Engineer: The target is an Hpt domain-containing protein from Chitinibacteraceae, with this sequence: MTTTSDLTAELQQELHDIERMFAELTQAVGMDMQDELLALFFPTQDECLNGLEQAISENNVEQIVGFAHKLKGAAGQLGGTRMATHCKRIEMAVKLKDMPTVMTEFAALQLLGQKISEQLRVV

The starting nanobody, numbered sequentially like the target, is: QVQLQESGGGLVQPGGSLRLSCAASGSTDSIFLMGWYRQAPGKQRELVAAIFITGRINYADSVKGRFTISRDNAKNTVYLQMNSLKPEDTAVYYCTALEFFFFQMYWGQGTQVTVSS

Here is the predicted structure of the unmutated complex.
């Protein structure tokens, strides 16, 4: 299994931004809500990544846009700006029928989502 | 917009019980958390109990074993059963709701709980 010591600057910054959002929320609410928020987020991430994979394989533009848009919103809310940016690039590329870019951005998104899951998902 | 209506406060002797209710209305579909905060005179507002949409419950240490939060999802209503009340529980109790999107927090008007002989 790949260790977290191999984190890229992109992953490191993403984790930092997510951690900052949770810290701000804890201060505002008066309790740590990280486990509850991630319990809502990871099923959404799984749905959207699986849905994107299927929709790309079927060249289903409407579903590619839908799943990319949904994951963009969910990730952005938690401070996952880089995930949201990959999703936005997928949305824009599929509208231009630039499927090579869609596939490249999806691969990056999938890897980033996997690494975020390894760091933050609780068993 | 979410509106919160509390009820059930009042005056009670030490050792007594009260049950607070809070009904949520309006755009309630995105409520992630409902709970109770309290503010005693001269003190900061503090979390008392919260119940998440997942069913997980959190209590302040000072009320564990004496207070019980519960939720009726069909009525969008939370309850706080307060047993073994102490003078230190005297406060205005506020119902709260937290929306998942944008983490908007809504507050009721508050209900007074006074524990005195």
């Amino acid at each position: 299994m790949t260790t977290t010591s191999d984190l890229t600057a992109e992953l490191q910054q993403e984790l930092h931004d997510i951690e900052r959002m949770f810290a701000e929320l804890t201060q505002a609410v008066g309790m740590d809500m990280q486990d509850e928020l991630l319990a809502l987020f990871f099923p959404t991430q799984d749905e959207c990544l699986n849905g994107l994979e299927q929709a790309i394989s079927e060249n289903n533009v409407e579903q590619i846009v839908g799943f990319a848009h949904k994951l963009k919103g969910a990730a952005g809310q938690l401070g996952g700006t880089r995930m949201a940016t990959h999703c936005k690039r997928i949305e824009m590329a599929v509208k231009l029928k630039d499927m090579p870019t869609v596939m490249t951005e999806f691969a990056a998104l999938q890897l980033l989502g996997q690494k975020i899951s390894e760091q933050l998902r609780v068993v | 917009q979410v509106q919160l209506q509390e009820s059930g406060g009042g005056l009670v002797q030490p050792g007594g019980s009260l049950r607070l209710s809070c009904a949520a209305s309006g755009s309630t579909d995105s409520i992630f958390l409902m709970g109770w905060y309290r503010q005693a005179p001269g003190k900061q507002r503090e979390l008392v109990a919260a119940i998440f949409i997942t069913g997980r419950i959190n209590y302040a240490d000072s009320v564990k074993g004496r207070f019980t939060i519960s939720r009726d999802n069909a009525k969008n209503t939370v309850y706080l059963q307060m047993n073994s009340l102490k003078p230190e529980d005297t406060a205005v109790y506020y119902c709260t709701a937290l929306e998942f999107f944008f983490f908007q927090m809504y507050w009721g008007q508050g209900t007074q709980v006074t524990v005195s002989s």

Analyst: Every structure and binding outcome here is computed rather than measured.

Engineer: The first step makes F52→V and N58→L in the binder's CDR2. Should I worry about binding?

Analyst: Yes, it is predicted to worsen. F52 lies against the target's M31, M33 and E36, and N58 also meets M31. Valine may cover that patch poorly, but the variant has no reliable pose, and either substitution could be responsible. The starting design remains the current lead.

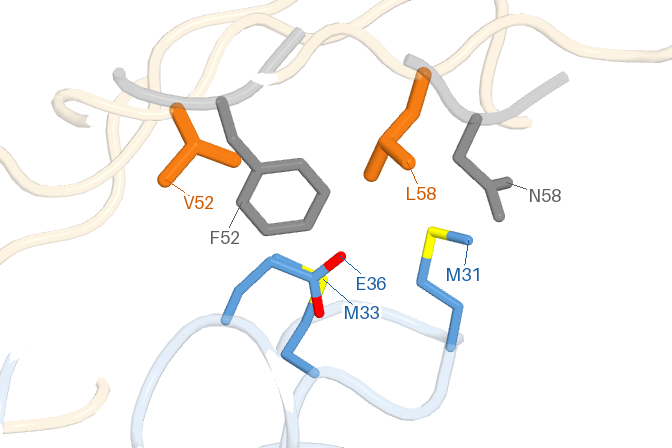
F52→V and N58→L by target M31, M33 and E36, with old side chains gray, new ones orange and target residues blue. The close-ups each come from a single predicted structure, whose polar contacts are dashed; only those that persist from model to model count as bonds in the text.

Engineer: Do N58→T and, in CDR3, F103→H weaken or strengthen binding?

Analyst: They weaken it in the prediction, so neither stays. F103 nestles among the target's M21, L25, L37, Q77 and L78. A more polar histidine plausibly suits that largely hydrophobic patch less well, though the pose is uncertain and N58 changes too.

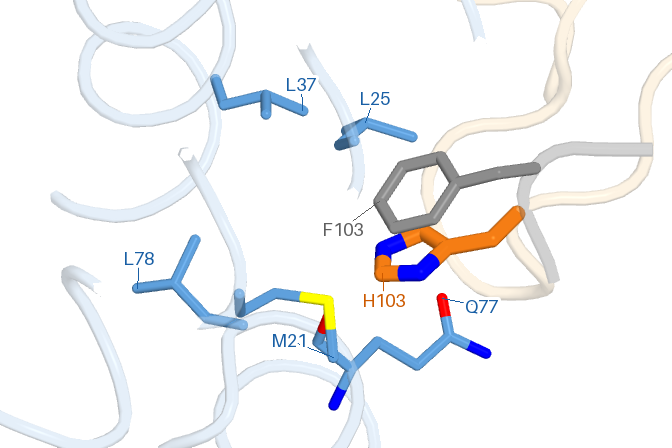
F103→H with target M21, L25, L37, Q77 and L78.

Engineer: Does F32→L in CDR1, together with N58→I, reduce affinity?

Analyst: Yes, predicted affinity falls, and we keep the current lead. F32 rests on the target's E36, L37 and L40, but there is no dependable pose to show what leucine does there. All three losing pairs replace N58, which casts suspicion on that change without isolating it.

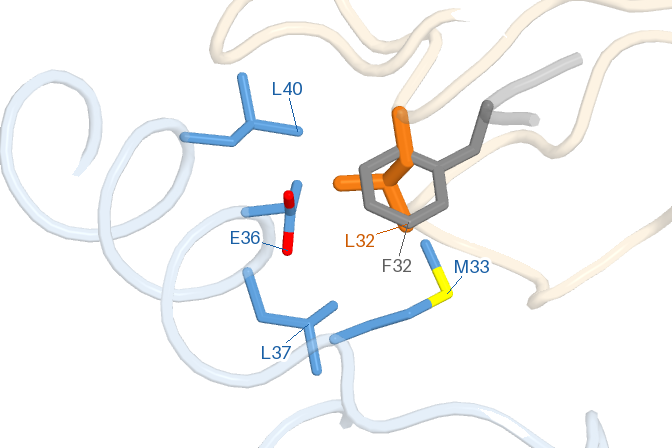
F32→L with target M33, E36, L37 and L40.

Engineer: True or false: with L98→F and F100→I in CDR3, the binder no longer binds as well as the current lead.

Analyst: False; it is expected to bind about as well. F98 extends leucine's contact with target M33 to L25 and V29. Meanwhile, I100 keeps target L37 but gives up L40 and Q77, including a hydrogen bond from its backbone. Gains and losses may cancel, and the pair is not adopted.

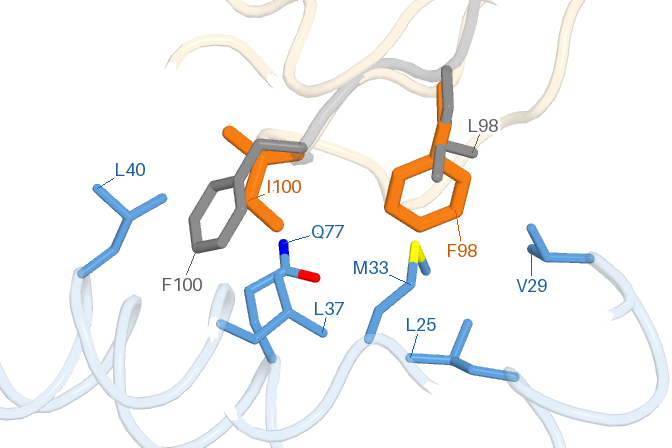
F100→I and L98→F with target L25, V29, M33, L37, L40 and Q77.

Engineer: Are F100→W and F102→G, both in CDR3, deleterious?

Analyst: No, they are predicted to be advantageous, and this becomes the current lead. W100 preserves the contacts with target L37, L40 and Q77, backbone hydrogen bond included. F102 only grazes Q77, whereas G102 hydrogen-bonds to it through the backbone. Glycine's flexibility may let the loop settle closer, and tryptophan offers a broader surface, but their contributions can't be separated.

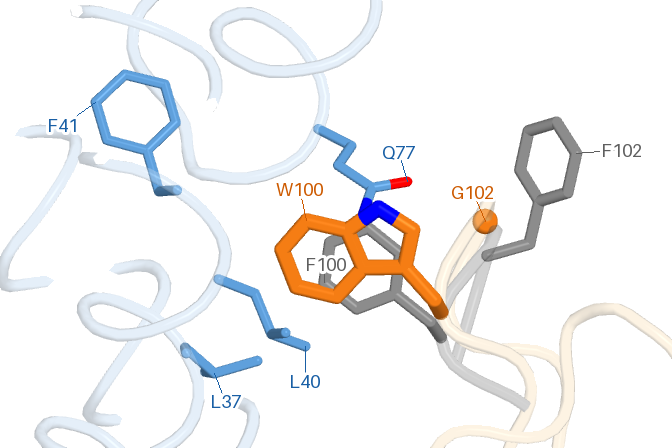
F100→W and F102→G with target L37, L40, F41 and Q77.

Engineer: Say whether F101→L with G102→N hurts or helps.

Analyst: It hurts modelled binding, so G102 and F101 stay. The backbone hydrogen bond to target Q77 moves from position 102 to L101, and the binder's F103 loses target L78. Asparagine may disturb a loop shape that glycine allows, loosening the neighboring packing.

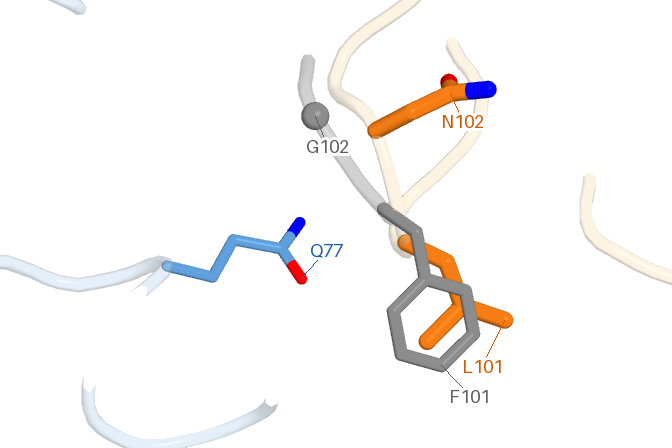
F101→L and G102→N with target Q77.

Engineer: Might F52→G and R56→N in CDR2 wreck binding?

Analyst: No, they are expected to enhance it, and both enter the current lead. G52 gives up most of the ring's packing, and N56 trades arginine's salt bridge with target E36 for a hydrogen bond. The pose shifts: binder L33 gains target M33, I53 gains E36 and T54 gains D35, while framework Y37 and L47 lose their hold on target V29 and M31. Removing bulk perhaps lets CDR2 sit closer to the helix.

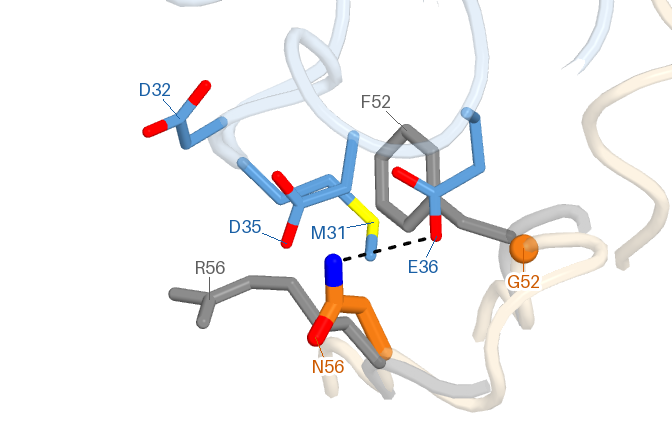
R56→N and F52→G with target M31, D32, D35 and E36, the old binder laid onto the new pose.

Engineer: Do I53→Y in CDR2 and W100→F weaken or strengthen binding?

Analyst: Neither; the prediction is about steady, and the current lead stands. I53 lies on target E36 and L40, while tyrosine just brushes E36 and A39. W100 by now reaches target L37, L40, F41, A74, Q77 and L78, and phenylalanine keeps all but F41. Either aromatic ring seems able to serve there.

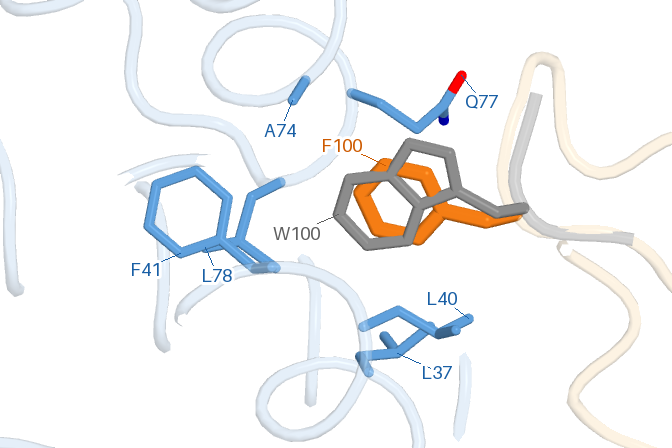
W100→F with target L37, L40, F41, A74, Q77 and L78.

Engineer: Do I53→R and L98→R reduce affinity?

Analyst: Yes, computed affinity drops, and both are discarded. R53 touches target E36 and L40 as isoleucine does, but forms no salt bridge. R98 sits at the fringe of target V29, where leucine skims L25 and V29. The contacts change little, so the cost may come from placing charges beside hydrophobic side chains.

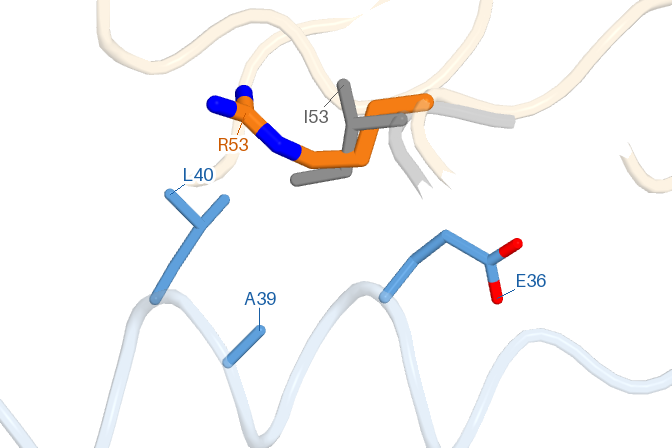
I53→R with target E36, A39 and L40.

Engineer: True or false: with D29→Y and F32→W in CDR1, the binder falls short of the current lead.

Analyst: True, predicted binding is far weaker, so neither is kept. D29 hardly reaches target L40, but F32 is closely surrounded by target L25, M33, E36, L37 and L40. Tryptophan may be too large for that space, although no trustworthy pose emerges and tyrosine could also contribute.

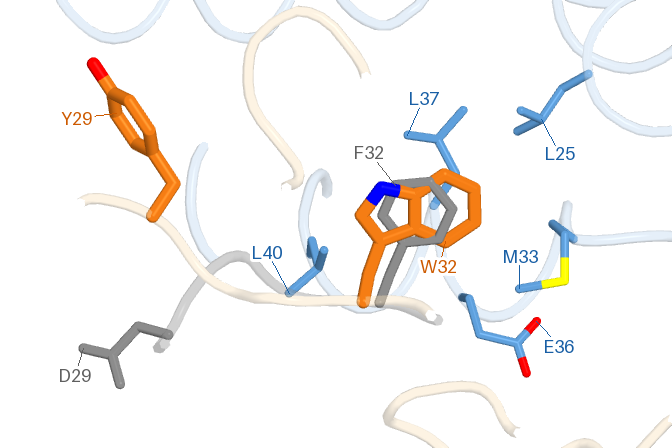
F32→W and D29→Y with target L25, M33, E36, L37 and L40.

Engineer: Is D29→Y deleterious when paired with I53→R?

Analyst: Yes, strongly so in the prediction, and the current lead is unchanged. Y29 only skims target L40 and P43, and R53 again keeps isoleucine's partners. Nearby, binder T54 loses target D35, and N56 loses its packing and hydrogen bond with E36. Both pairs containing D29→Y fare very badly, which makes it suspect, though its own slight contacts don't explain why.

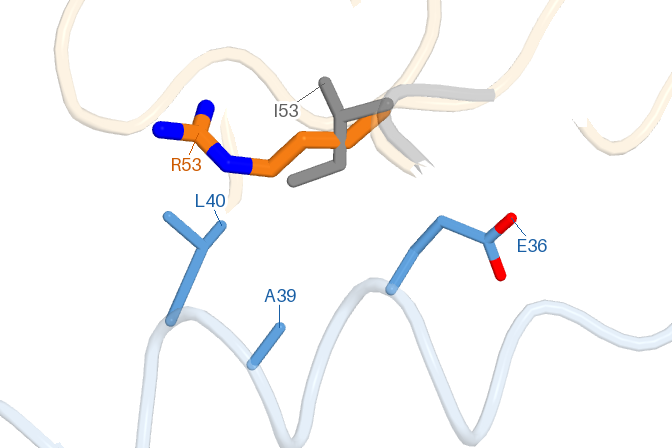
I53→R with target E36, A39 and L40.

Engineer: Say whether F32→L with G52→K hurts or helps.

Analyst: It helps modelled binding, and both join the current lead. L32 holds target E36, L37 and L40 while releasing L25 and M33. Where glycine makes almost no contact, K52 runs along target M31, M33 and E36, hydrogen-bonds to the backbone of D32 and forms a salt bridge with E36. Binder N56 lets go of E36, but Y37, L47 and A50 regain target V29 or M31. Lysine's nonpolar stem and charged tip seem well matched to this mixed patch, though leucine may share the credit.

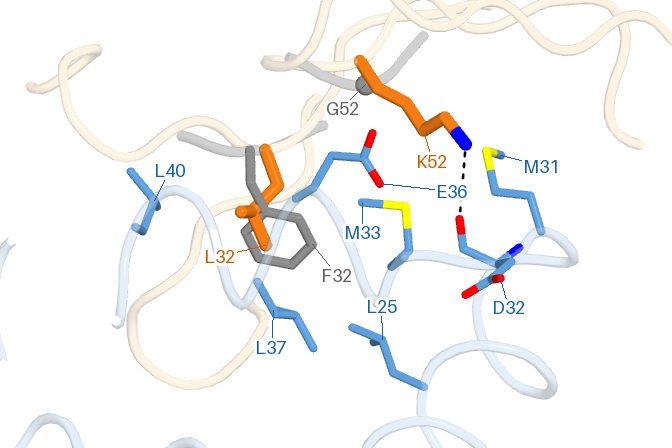
F32→L and G52→K with target L25, M31, D32, M33, E36, L37 and L40.

Engineer: Should I be worried about L32→W and L33→F in CDR1?

Analyst: Yes, binding is predicted to be much worse, and the pair is dropped. W32 reaches the same target residues as leucine, and F33 adds target V29 to M31 and M33. However, binder I53 loses target E36, T54 loses D35 and L98 loses L25. The added bulk may push the neighboring loops away.

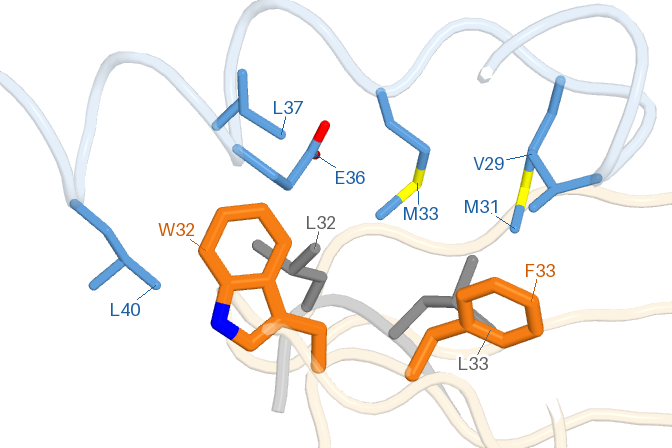
L32→W and L33→F with target V29, M31, M33, E36, L37 and L40.

Engineer: Do S30→G and L32→W, also in CDR1, weaken or strengthen binding?

Analyst: They weaken predicted binding sharply, so the current lead holds. S30 scarcely touches target L40, and the variant's pose is too uncertain to interpret. Every pair containing W32 has done very poorly, consistent with too little room against target E36, L37 and L40.

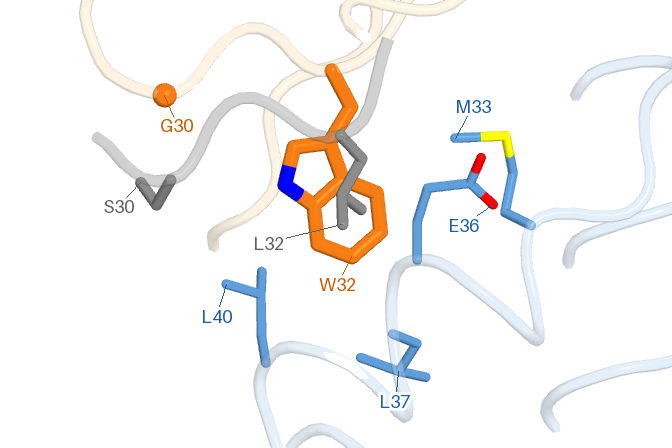
L32→W and S30→G with target M33, E36, L37 and L40.

Engineer: Does L33→F alone reduce affinity?

Analyst: No, predicted affinity rises, and F33 goes into the current lead. The ring keeps target M31 and M33 and reaches V29, which binder L98 relinquishes. Flexible methionines often pack well against aromatic rings. Since this substitution helps alone, the large loss with L32→W and L33→F points to the tryptophan, at least in that combination.

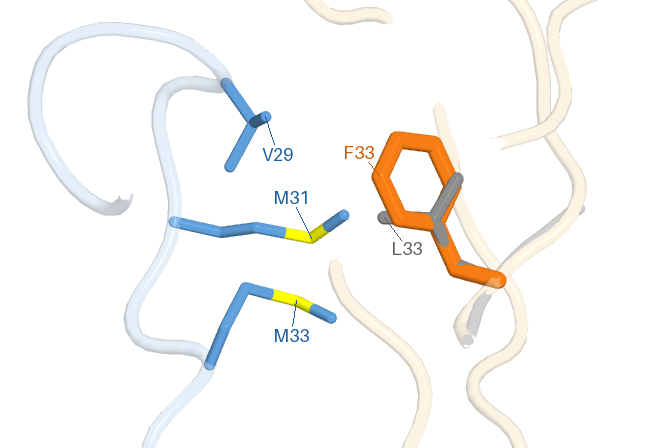
L33→F with target V29, M31 and M33.

Engineer: True or false: with F101→V in CDR3, the binder no longer matches the current lead.

Analyst: False; it is expected to bind about equally well. Both side chains make only glancing contact with target Q77, so the ring probably contributes little. With no clear gain, F101 stays.

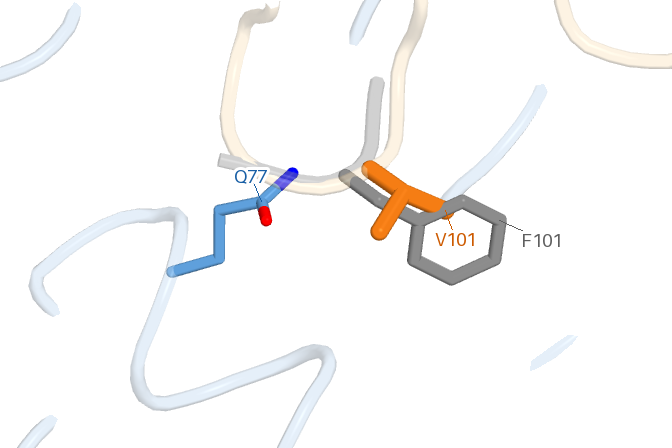
F101→V with target Q77.

Engineer: Which design is best overall?

Analyst: The one carrying F32→L, L33→F, F52→K, R56→N, F100→W and F102→G. It has a confidently modelled interface and far better predicted binding than the start: QVQLQESGGGLVQPGGSLRLSCAASGSTDSILFMGWYRQAPGKQRELVAAIKITGNINYADSVKGRFTISRDNAKNTVYLQMNSLKPEDTAVYYCTALEWFGFQMYWGQGTQVTVSS

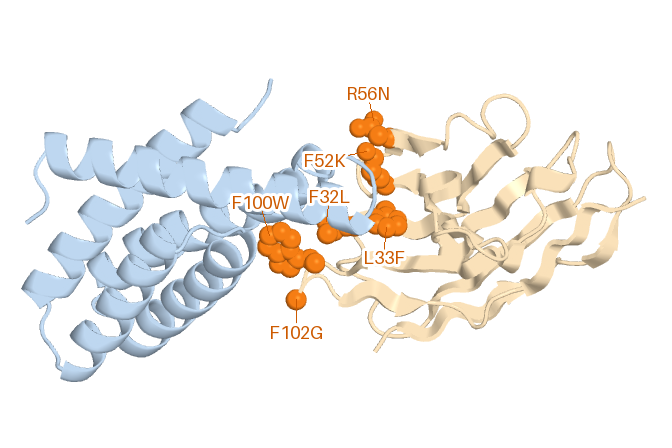
The whole final complex, with the target pale blue, the binder pale orange and side chains that differ from the start as orange spheres.

Engineer: What does this target want from a binder?

Analyst: The predictions favor hydrophobic coverage with a few well-placed polar contacts. In CDR3, they favor an aromatic residue at 100 against target L37, L40, A74 and L78, phenylalanine at 103 against M21, L25 and L37, and glycine at 102, whose backbone bonds to Q77. Position 101 seems more forgiving.

In CDR1, they favor leucine at 32 and phenylalanine at 33, the latter covering target V29, M31 and M33 with framework Y37 and L47 alongside. In CDR2, lysine at 52 suits both the methionines and the acidic target E36, supported by binder I53 and T54.

They argue most strongly against tryptophan at binder position 32. Tyrosine at 29, arginine at 53 or 98, asparagine at 102, histidine at 103 and replacing N58 also look unfavorable, though each appears only in paired substitutions.